A binder for this site on the ribonuclease VapC from Haloarculaceae faces two kinds of chemistry at once. The largely helical surface mixes hydrophobic side chains, which favor burial, with aspartates and glutamates, which are costly to take out of water without a polar partner. The binder here is a nanobody. All structures and binding effects described are computed predictions, not measurements.

Target sequence: MILDACFLIDLLEGDDAAVAKLDEISDDLLVVPTLVYTEVAVGIDPETAAGKRFEEIMDGIPLAPYDGEATRHAVDVQRDLQSRGERIGAVDAMIAGIALARGEPIVTRNAGEFARTPVRVSPY

Starting nanobody: QVQLQESGGGLVQPGGSLRLSCAASGRISNTVASSWFRQAPGKEREFVATALRWRDLEFYADSVQGRFTVSRDNAKNTVYLQMNSLKPEDTAVYYCAIRLRLSDGRSQRYWGQGTQVTVSS

Structure prediction before any mutation:
């Protein structure tokens, strides 16, 4: 199960839907893309309660790299969407590439962004 | 069908302590999350703290971090909020919320009725 930025942010804020989803998927292998970690972490002051919560959550979750295979998938996804005038954000395309390389669904509130891609979505 | 009742609120001086209890009418051993919220007059309800079953993690609002502690006693079917170093801005009605995992694998959230905390000289 690949966790996107909105899920991590919602979880850090104690969002009820995110908390319920986390429990539902607690027995699955959870991973966070390196890109997602960067996106969330830059918005958080590590000396605050939110920064400490983020550190505690991430301590037990492996990072999924944006490697060569993920990159090739991301290029294919965005080229296809671009040819139809349906481009998604560059980071979303890269996250889709990681999900496709791993054959895993993305846990997201924003199912619509990934619906135009071959990626499976596990919404909350 | 679980009912929650908060207790332990009251009037306390700044710098004082209170321990809030949230007693459940049934078993809470399958707690997914236990949370505390508060609502001050004229303000929206705000998050205070949550305890997750997932890795036994606890989250606190910035305004209460280091002063408040959540805990649970499954044998007593009770969730607690220990509130230390209380400030006038902690004055609010405090609500507990418990999300329980049901036998069909889904979960349900239950709310308490609220207890008043007043921090004043």
């Amino acid at each position: 199960m690949i966790l996107d930025a909105c899920f991590l942010i919602d979880l850090l804020e104690g969002d009820d839907a995110a908390v319920a989803k986390l429990d539902e998927i607690s027995d699955d292998l959870l991973v966070v893309p390196t890109l997602v970690y960067t996106e969330v972490a830059v918005g958080i002051d590590p000396e605050t309660a939110a920064g400490k919560r983020f550190e505690e959550i991430m301590d037990g979750i492996p990072l999924a790299p944006y490697d060569g295979e993920a990159t090739r998938h991301a290029v294919d996804v965005q080229r296809d969407l671009q040819s139809r005038g349906e481009r998604i954000g560059a980071v979303d395309a890269m996250i889709a590439g990681i999900a496709l390389a791993r054959g895993e669904p993305i846990v997201t509130r924003n199912a619509g962004e990934f619906a135009r891609t071959p990626v499976r979505v596990s919404p909350y | 069908q679980v009912q929650l009742q908060e207790s332990g609120g009251g009037l306390v001086q700044p710098g004082g302590s209170l321990r809030l209890s949230c007693a459940a009418s049934g078993r809470i051993s399958n707690t997914v999350a236990s949370s505390w919220f508060r609502q001050a007059p004229g303000k929206e309800r705000e998050f205070v703290a949550t305890a997750l079953r997932w890795r036994d993690l606890e989250f606190y609002a910035d305004s209460v971090q280091g002063r408040f502690t959540v805990s649970r006693d499954n044998a007593k079917n009770t969730v607690y909020l220990q509130m230390n170093s209380l400030k006038p801005e902690d004055t609010a009605v405090y609500y507990c919320a418990i999300r329980l995992r049901l036998s069909d694998g889904r979960s349900q959230r239950y709310w308490g009725q609220g207890t008043q905390v007043t921090v004043s000289s």

Residues are numbered sequentially along each chain, without an antibody numbering scheme. Every swap is in the binder, and each mutant is compared with the parent, meaning the best design so far.

L52->W enlarges a CDR2 leucine that rests against target V19. All told, the mutant is predicted to bind more strongly, and it becomes the parent. The tryptophan reaches target L11, V19, L22 and I57, so fuller coverage of this hydrophobic patch probably explains the gain. Elsewhere, binder R101 gains a hydrogen bond to the backbone of target A20, binder R99 shifts its packing from target A20 to D16, and binder Y60 loses a backbone hydrogen bond to target R53.

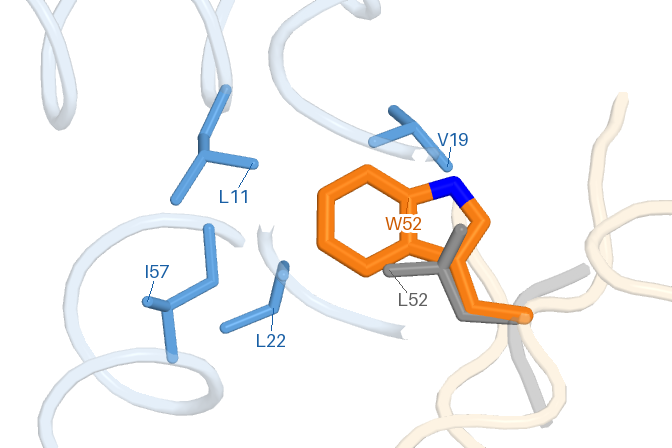
L52->W with target L11, V19, L22 and I57, showing the old side chain in gray, the new one in orange and target residues in blue. Here and below, any dashes link polar atoms that lie close in one sampled model; the text goes by what most predictions agree on, which may be fewer bonds.

F59->Y adds a hydroxyl to a CDR2 ring that lies against target R53, E56 and I57. In this binder, the swap is a major setback for predicted binding. The mutant cannot be placed reliably on the target; perhaps the hydroxyl finds neither room nor a partner.

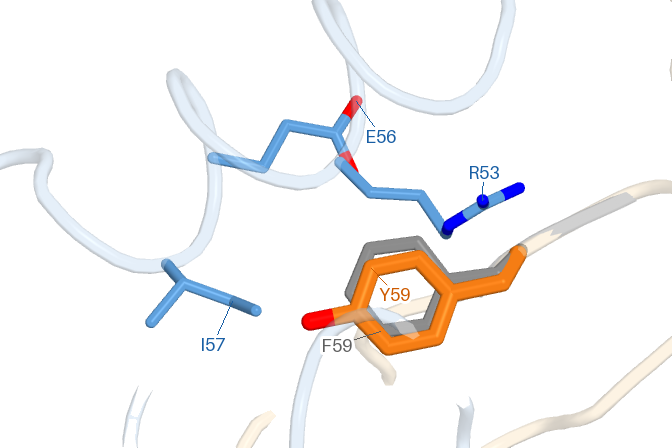
F59->Y laid onto the parent's pose, with target R53, E56 and I57.

W52->H puts a smaller, more polar ring where tryptophan covers target L11, V19, L22 and I57. Introduced into the parent, it produces a loss in modelled binding. Histidine touches target V19, L22 and D23 and hydrogen-bonds to the V19 backbone, but misses L11 and I57. Uncovering these probably outweighs the new contacts, which include binder F47 against target E13 and G14.

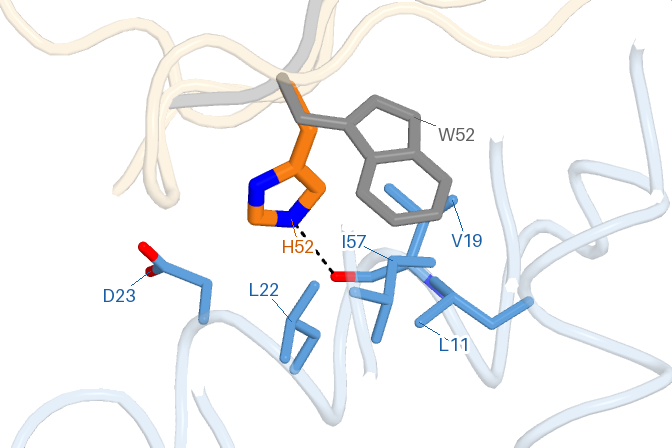
W52->H with target L11, V19, L22, D23 and I57.

V32->K changes a CDR1 valine that sits against target V19 and D23. The computed outcome is a steep decline in binding. No dependable pose emerges. Lysine could in principle pair with the aspartate, but it may be too long for this space.

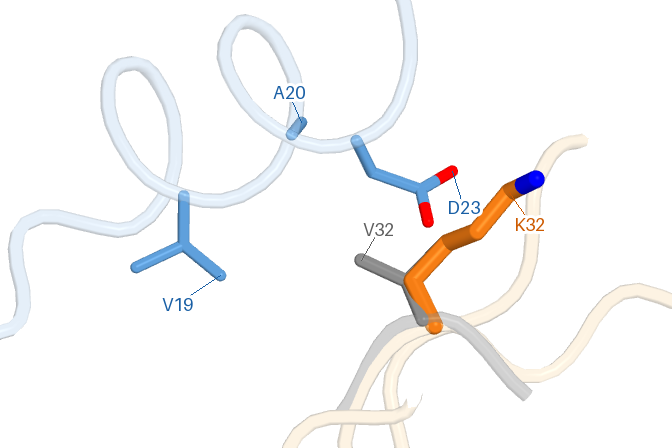
V32->K laid onto the parent's pose, with target V19, A20 and D23.

R101->D reverses the charge of a CDR3 residue that forms a salt bridge with target D23 and a hydrogen bond to the backbone of target A20. Against the parent, the mutant is expected to lose heavily on binding. Its placement is uncertain, plausibly because aspartate can make neither interaction and would repel D23.

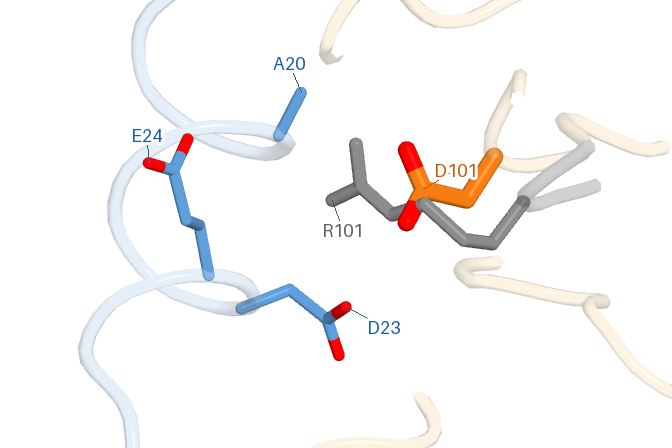
R101->D laid onto the parent's pose, with target A20, D23 and E24.

L57->I moves the branch point of a CDR2 side chain that touches target I57. Overall, this mutant is predicted to bind more weakly. The new isoleucine meets target E56 instead, and an acidic neighbor is probably a poorer match than the hydrophobic one it leaves.

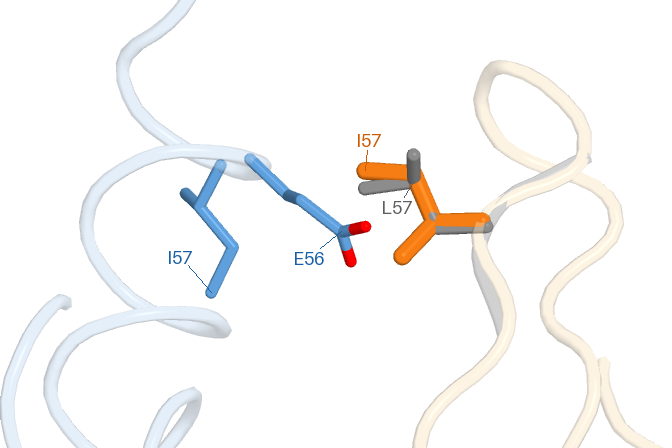
Binder L57->I with target E56 and I57.

R53->Y replaces the binder's CDR2 arginine that pairs with target D23. In this nanobody, the swap is a severe setback for computed binding. There is no trustworthy pose to read contacts from, but tyrosine cannot form a salt bridge, which is a likely cause.

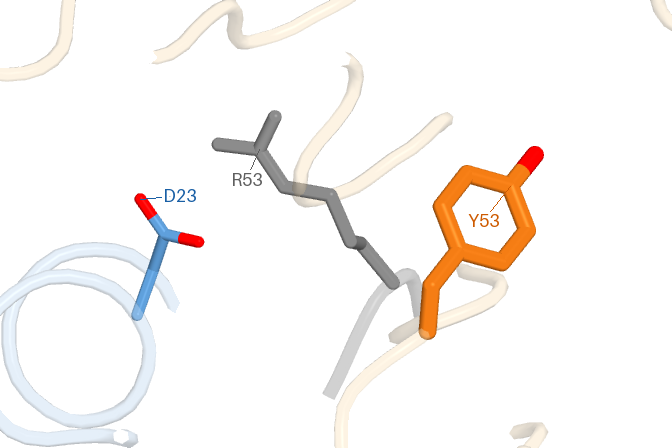
Binder R53->Y with target D23.

V32->L adds one carbon to the valine beside target V19 and D23. Placed in the parent, it produces a large loss in predicted binding. The mutant finds no convincing pose. Since leucine is uncharged and fares badly as lysine does, size or shape seems to be the constraint.

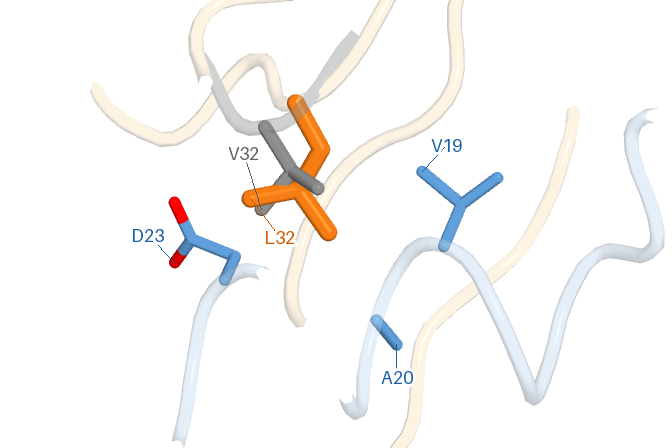
V32->L with target V19, A20 and D23.

W52->R exchanges the ring on target L11, V19, L22 and I57 for a flexible, charged chain. The modelled result is a sharp drop in binding. How the mutant would sit is unclear, though a charged group is presumably ill suited to this nonpolar patch.

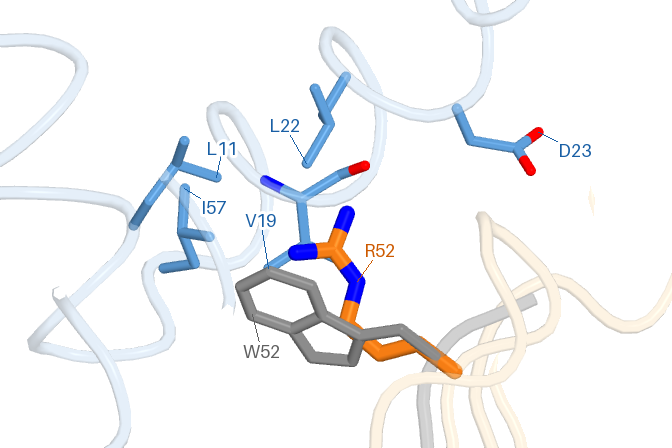
W52->R laid onto the parent's pose, with target L11, V19, L22, D23 and I57.

R99->K alters a CDR3 arginine that lies against target D16 and forms a salt bridge with it. Compared with the parent, the mutant is predicted to lose on binding by a wide margin. Without a reliable pose, contacts cannot explain the loss, but positive charge alone is apparently not what this position needs.

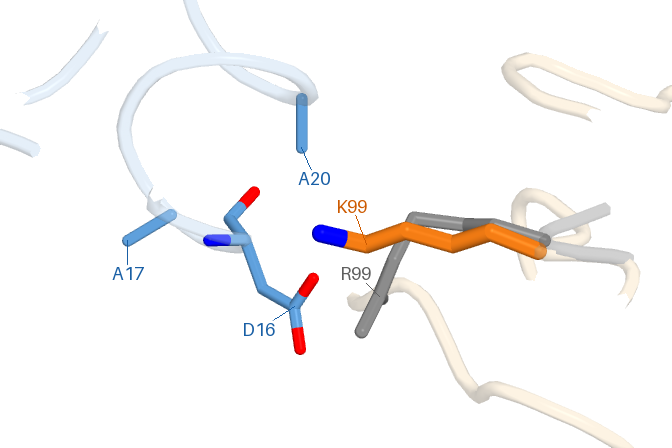
R99->K laid onto the parent's pose, with target D16, A17 and A20.

S107->F puts a bulky ring in place of a CDR3 serine that only grazes target A20. All told, the mutant is computed to bind far more weakly. It has no well-defined placement, and the ring may crowd the interface or disturb the loop.

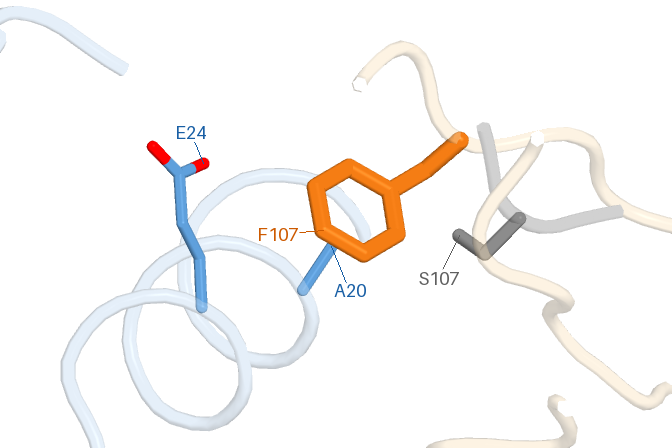
S107->F with target A20 and E24.

R53->N substitutes a short, neutral amide for the binder arginine paired with target D23. In this binder, it is a large setback for expected binding. Asparagine hardly reaches D23, and binder R101 loses its hydrogen bond to target A20. A new salt bridge from binder R55 to target D59 does not compensate. Together with the tyrosine mutant, this suggests that position 53 needs both reach and positive charge.

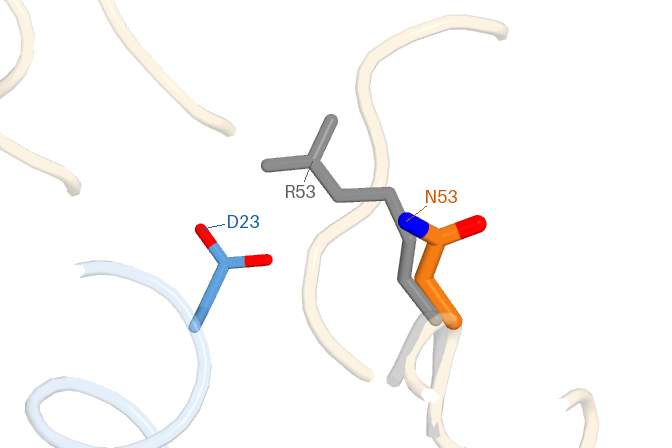
Binder R53->N with target D23.

F59->R brings a charge to the position that contacts target R53, E56 and I57. Introduced into the parent, it causes a heavy loss in predicted binding. No credible pose results. Any attraction to target E56 may be outweighed by lost ring packing and repulsion from target R53.

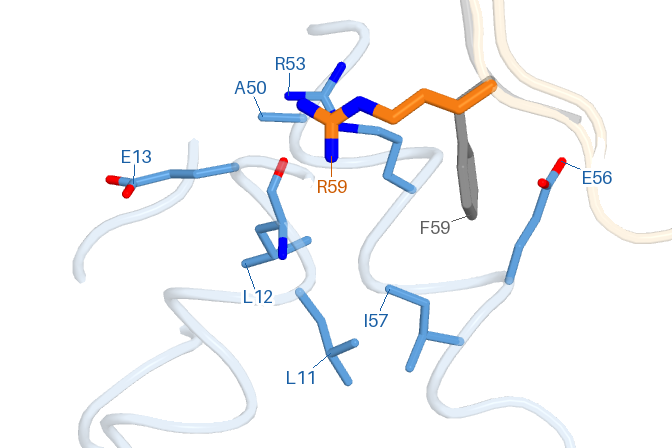
F59->R laid onto the parent's pose, with target residues including R53, E56 and I57.

R55->Y replaces a CDR2 arginine that hydrogen-bonds to the target backbone at E56, I57 and D59. The outcome is a large decline in modelled binding. The mutant's position on the target is unresolved. Arginine can donate hydrogen bonds to several carbonyls at the end of a helix, which tyrosine's single hydroxyl probably cannot imitate.

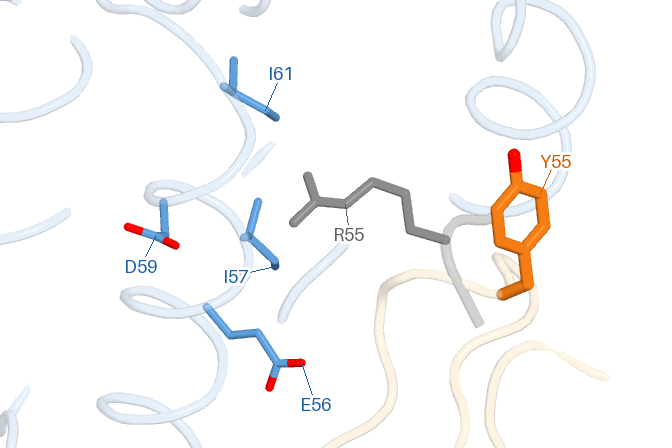
R55->Y with target E56, I57, D59 and I61.

R99->I puts a branched hydrocarbon in place of the arginine that touches and charge-pairs with target D16. Against the parent, the mutant is predicted to win on binding by a wide margin, and it becomes the new parent, carrying both W52 and I99. Isoleucine keeps the packing against D16 without the salt bridge. Binder R101 gains contact with target E24, while binder W54 loses target L30. These contacts do not readily explain so large a gain; possibly a compact, neutral residue supports CDR3 better than a long, charged arginine or lysine.

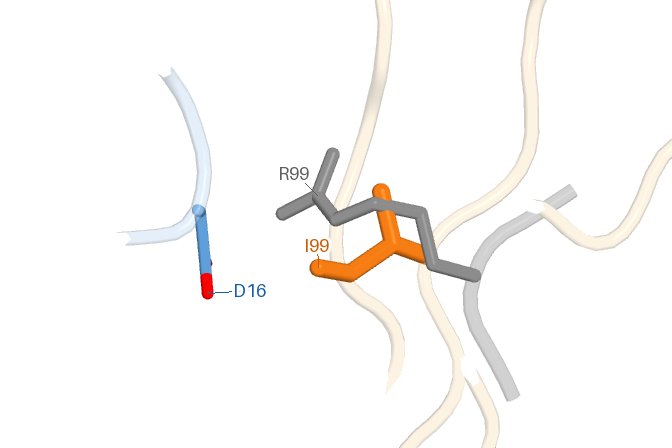
R99->I with target D16.

V32->R lengthens and charges the side chain next to target V19 and D23. On balance, the mutant is expected to bind much more weakly than the new parent. The arginine touches target A20 and forms a salt bridge with D23, but it leaves V19, and binder R101 loses its own bridge to D23. It seems to displace an existing partner, again pointing to limited room at position 32.

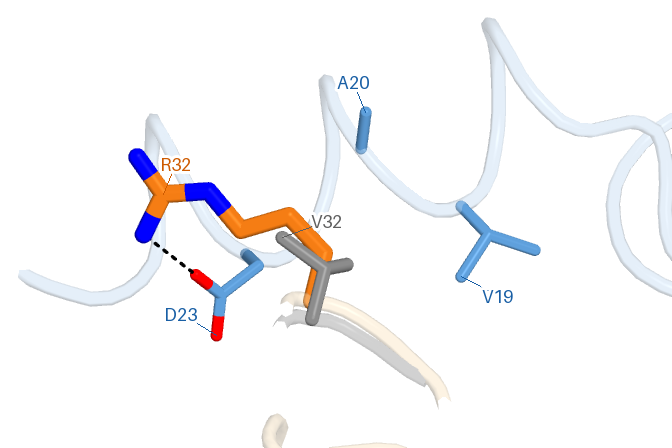
V32->R with target V19, A20 and D23.

F59->I removes the aromatic ring, which in this parent rests on target R53 and E56. Here the swap is a setback for predicted binding. Isoleucine retains only target R53, and binder R55 loses its hydrogen bonds to the backbone of target E56 and I57. The ring may therefore also help hold CDR2 in position.

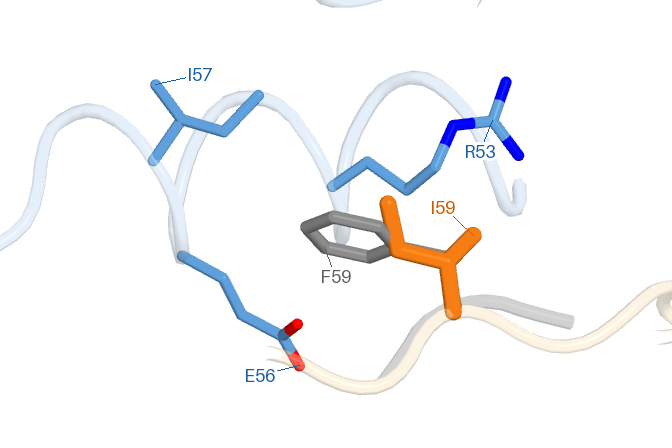
F59->I with target R53, E56 and I57.

F59->P puts proline at the same contact with target R53 and E56. Made in the parent, it produces a large loss in computed binding. Proline touches only target R53, and binder R101 leaves target E24, although binder W54 and I99 pick up target L30 and V19, respectively. Besides covering less surface, proline may distort the binder's backbone.

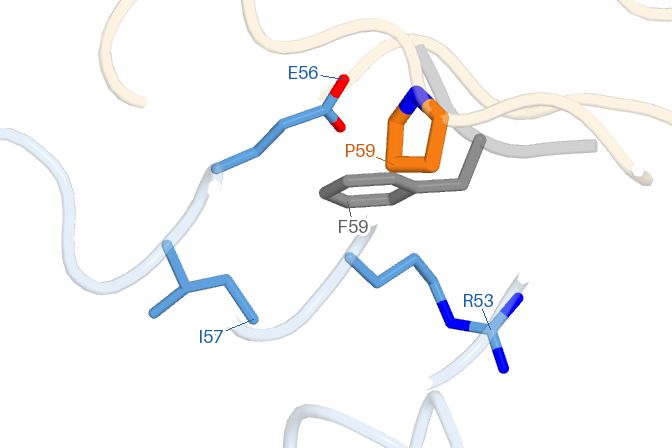
F59->P with target R53, E56 and I57.

The best design overall carries L52->W and R99->I. It is predicted to bind far better than the starting nanobody, and its interface is modelled with confidence.

Final sequence: QVQLQESGGGLVQPGGSLRLSCAASGRISNTVASSWFRQAPGKEREFVATAWRWRDLEFYADSVQGRFTVSRDNAKNTVYLQMNSLKPEDTAVYYCAIILRLSDGRSQRYWGQGTQVTVSS

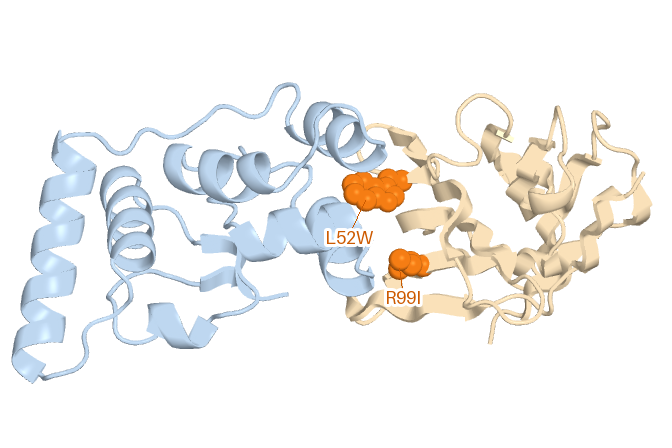
The whole final complex, with the target in pale blue, the binder in pale orange and the side chains from L52->W and R99->I as orange spheres.

Against this target, the predictions favor a broad aromatic center bordered by arginines. Binder W52 covers target L11, V19, L22 and I57, and binder W54, which no swap tests, adjoins it on target L22, S26, I57 and I61. Binder R53 and R101 supply long, positive side chains for target D23, and binder R55 donates hydrogen bonds to the target backbone. Binder R109, also untested, pairs with target D16, while position 99 beside the same aspartate does best with isoleucine. Among the residues tried, the binder also prefers a small valine at 32, leucine at 57, phenylalanine at 59 and serine at 107.

The predictions disfavor polar or charged replacements at 52, extra bulk at 32 or 107, and loss of the arginines at 53, 55 or 101. They also argue against adding positive charge merely because the target is acidic, and against assuming that a similar side chain is a safe substitute.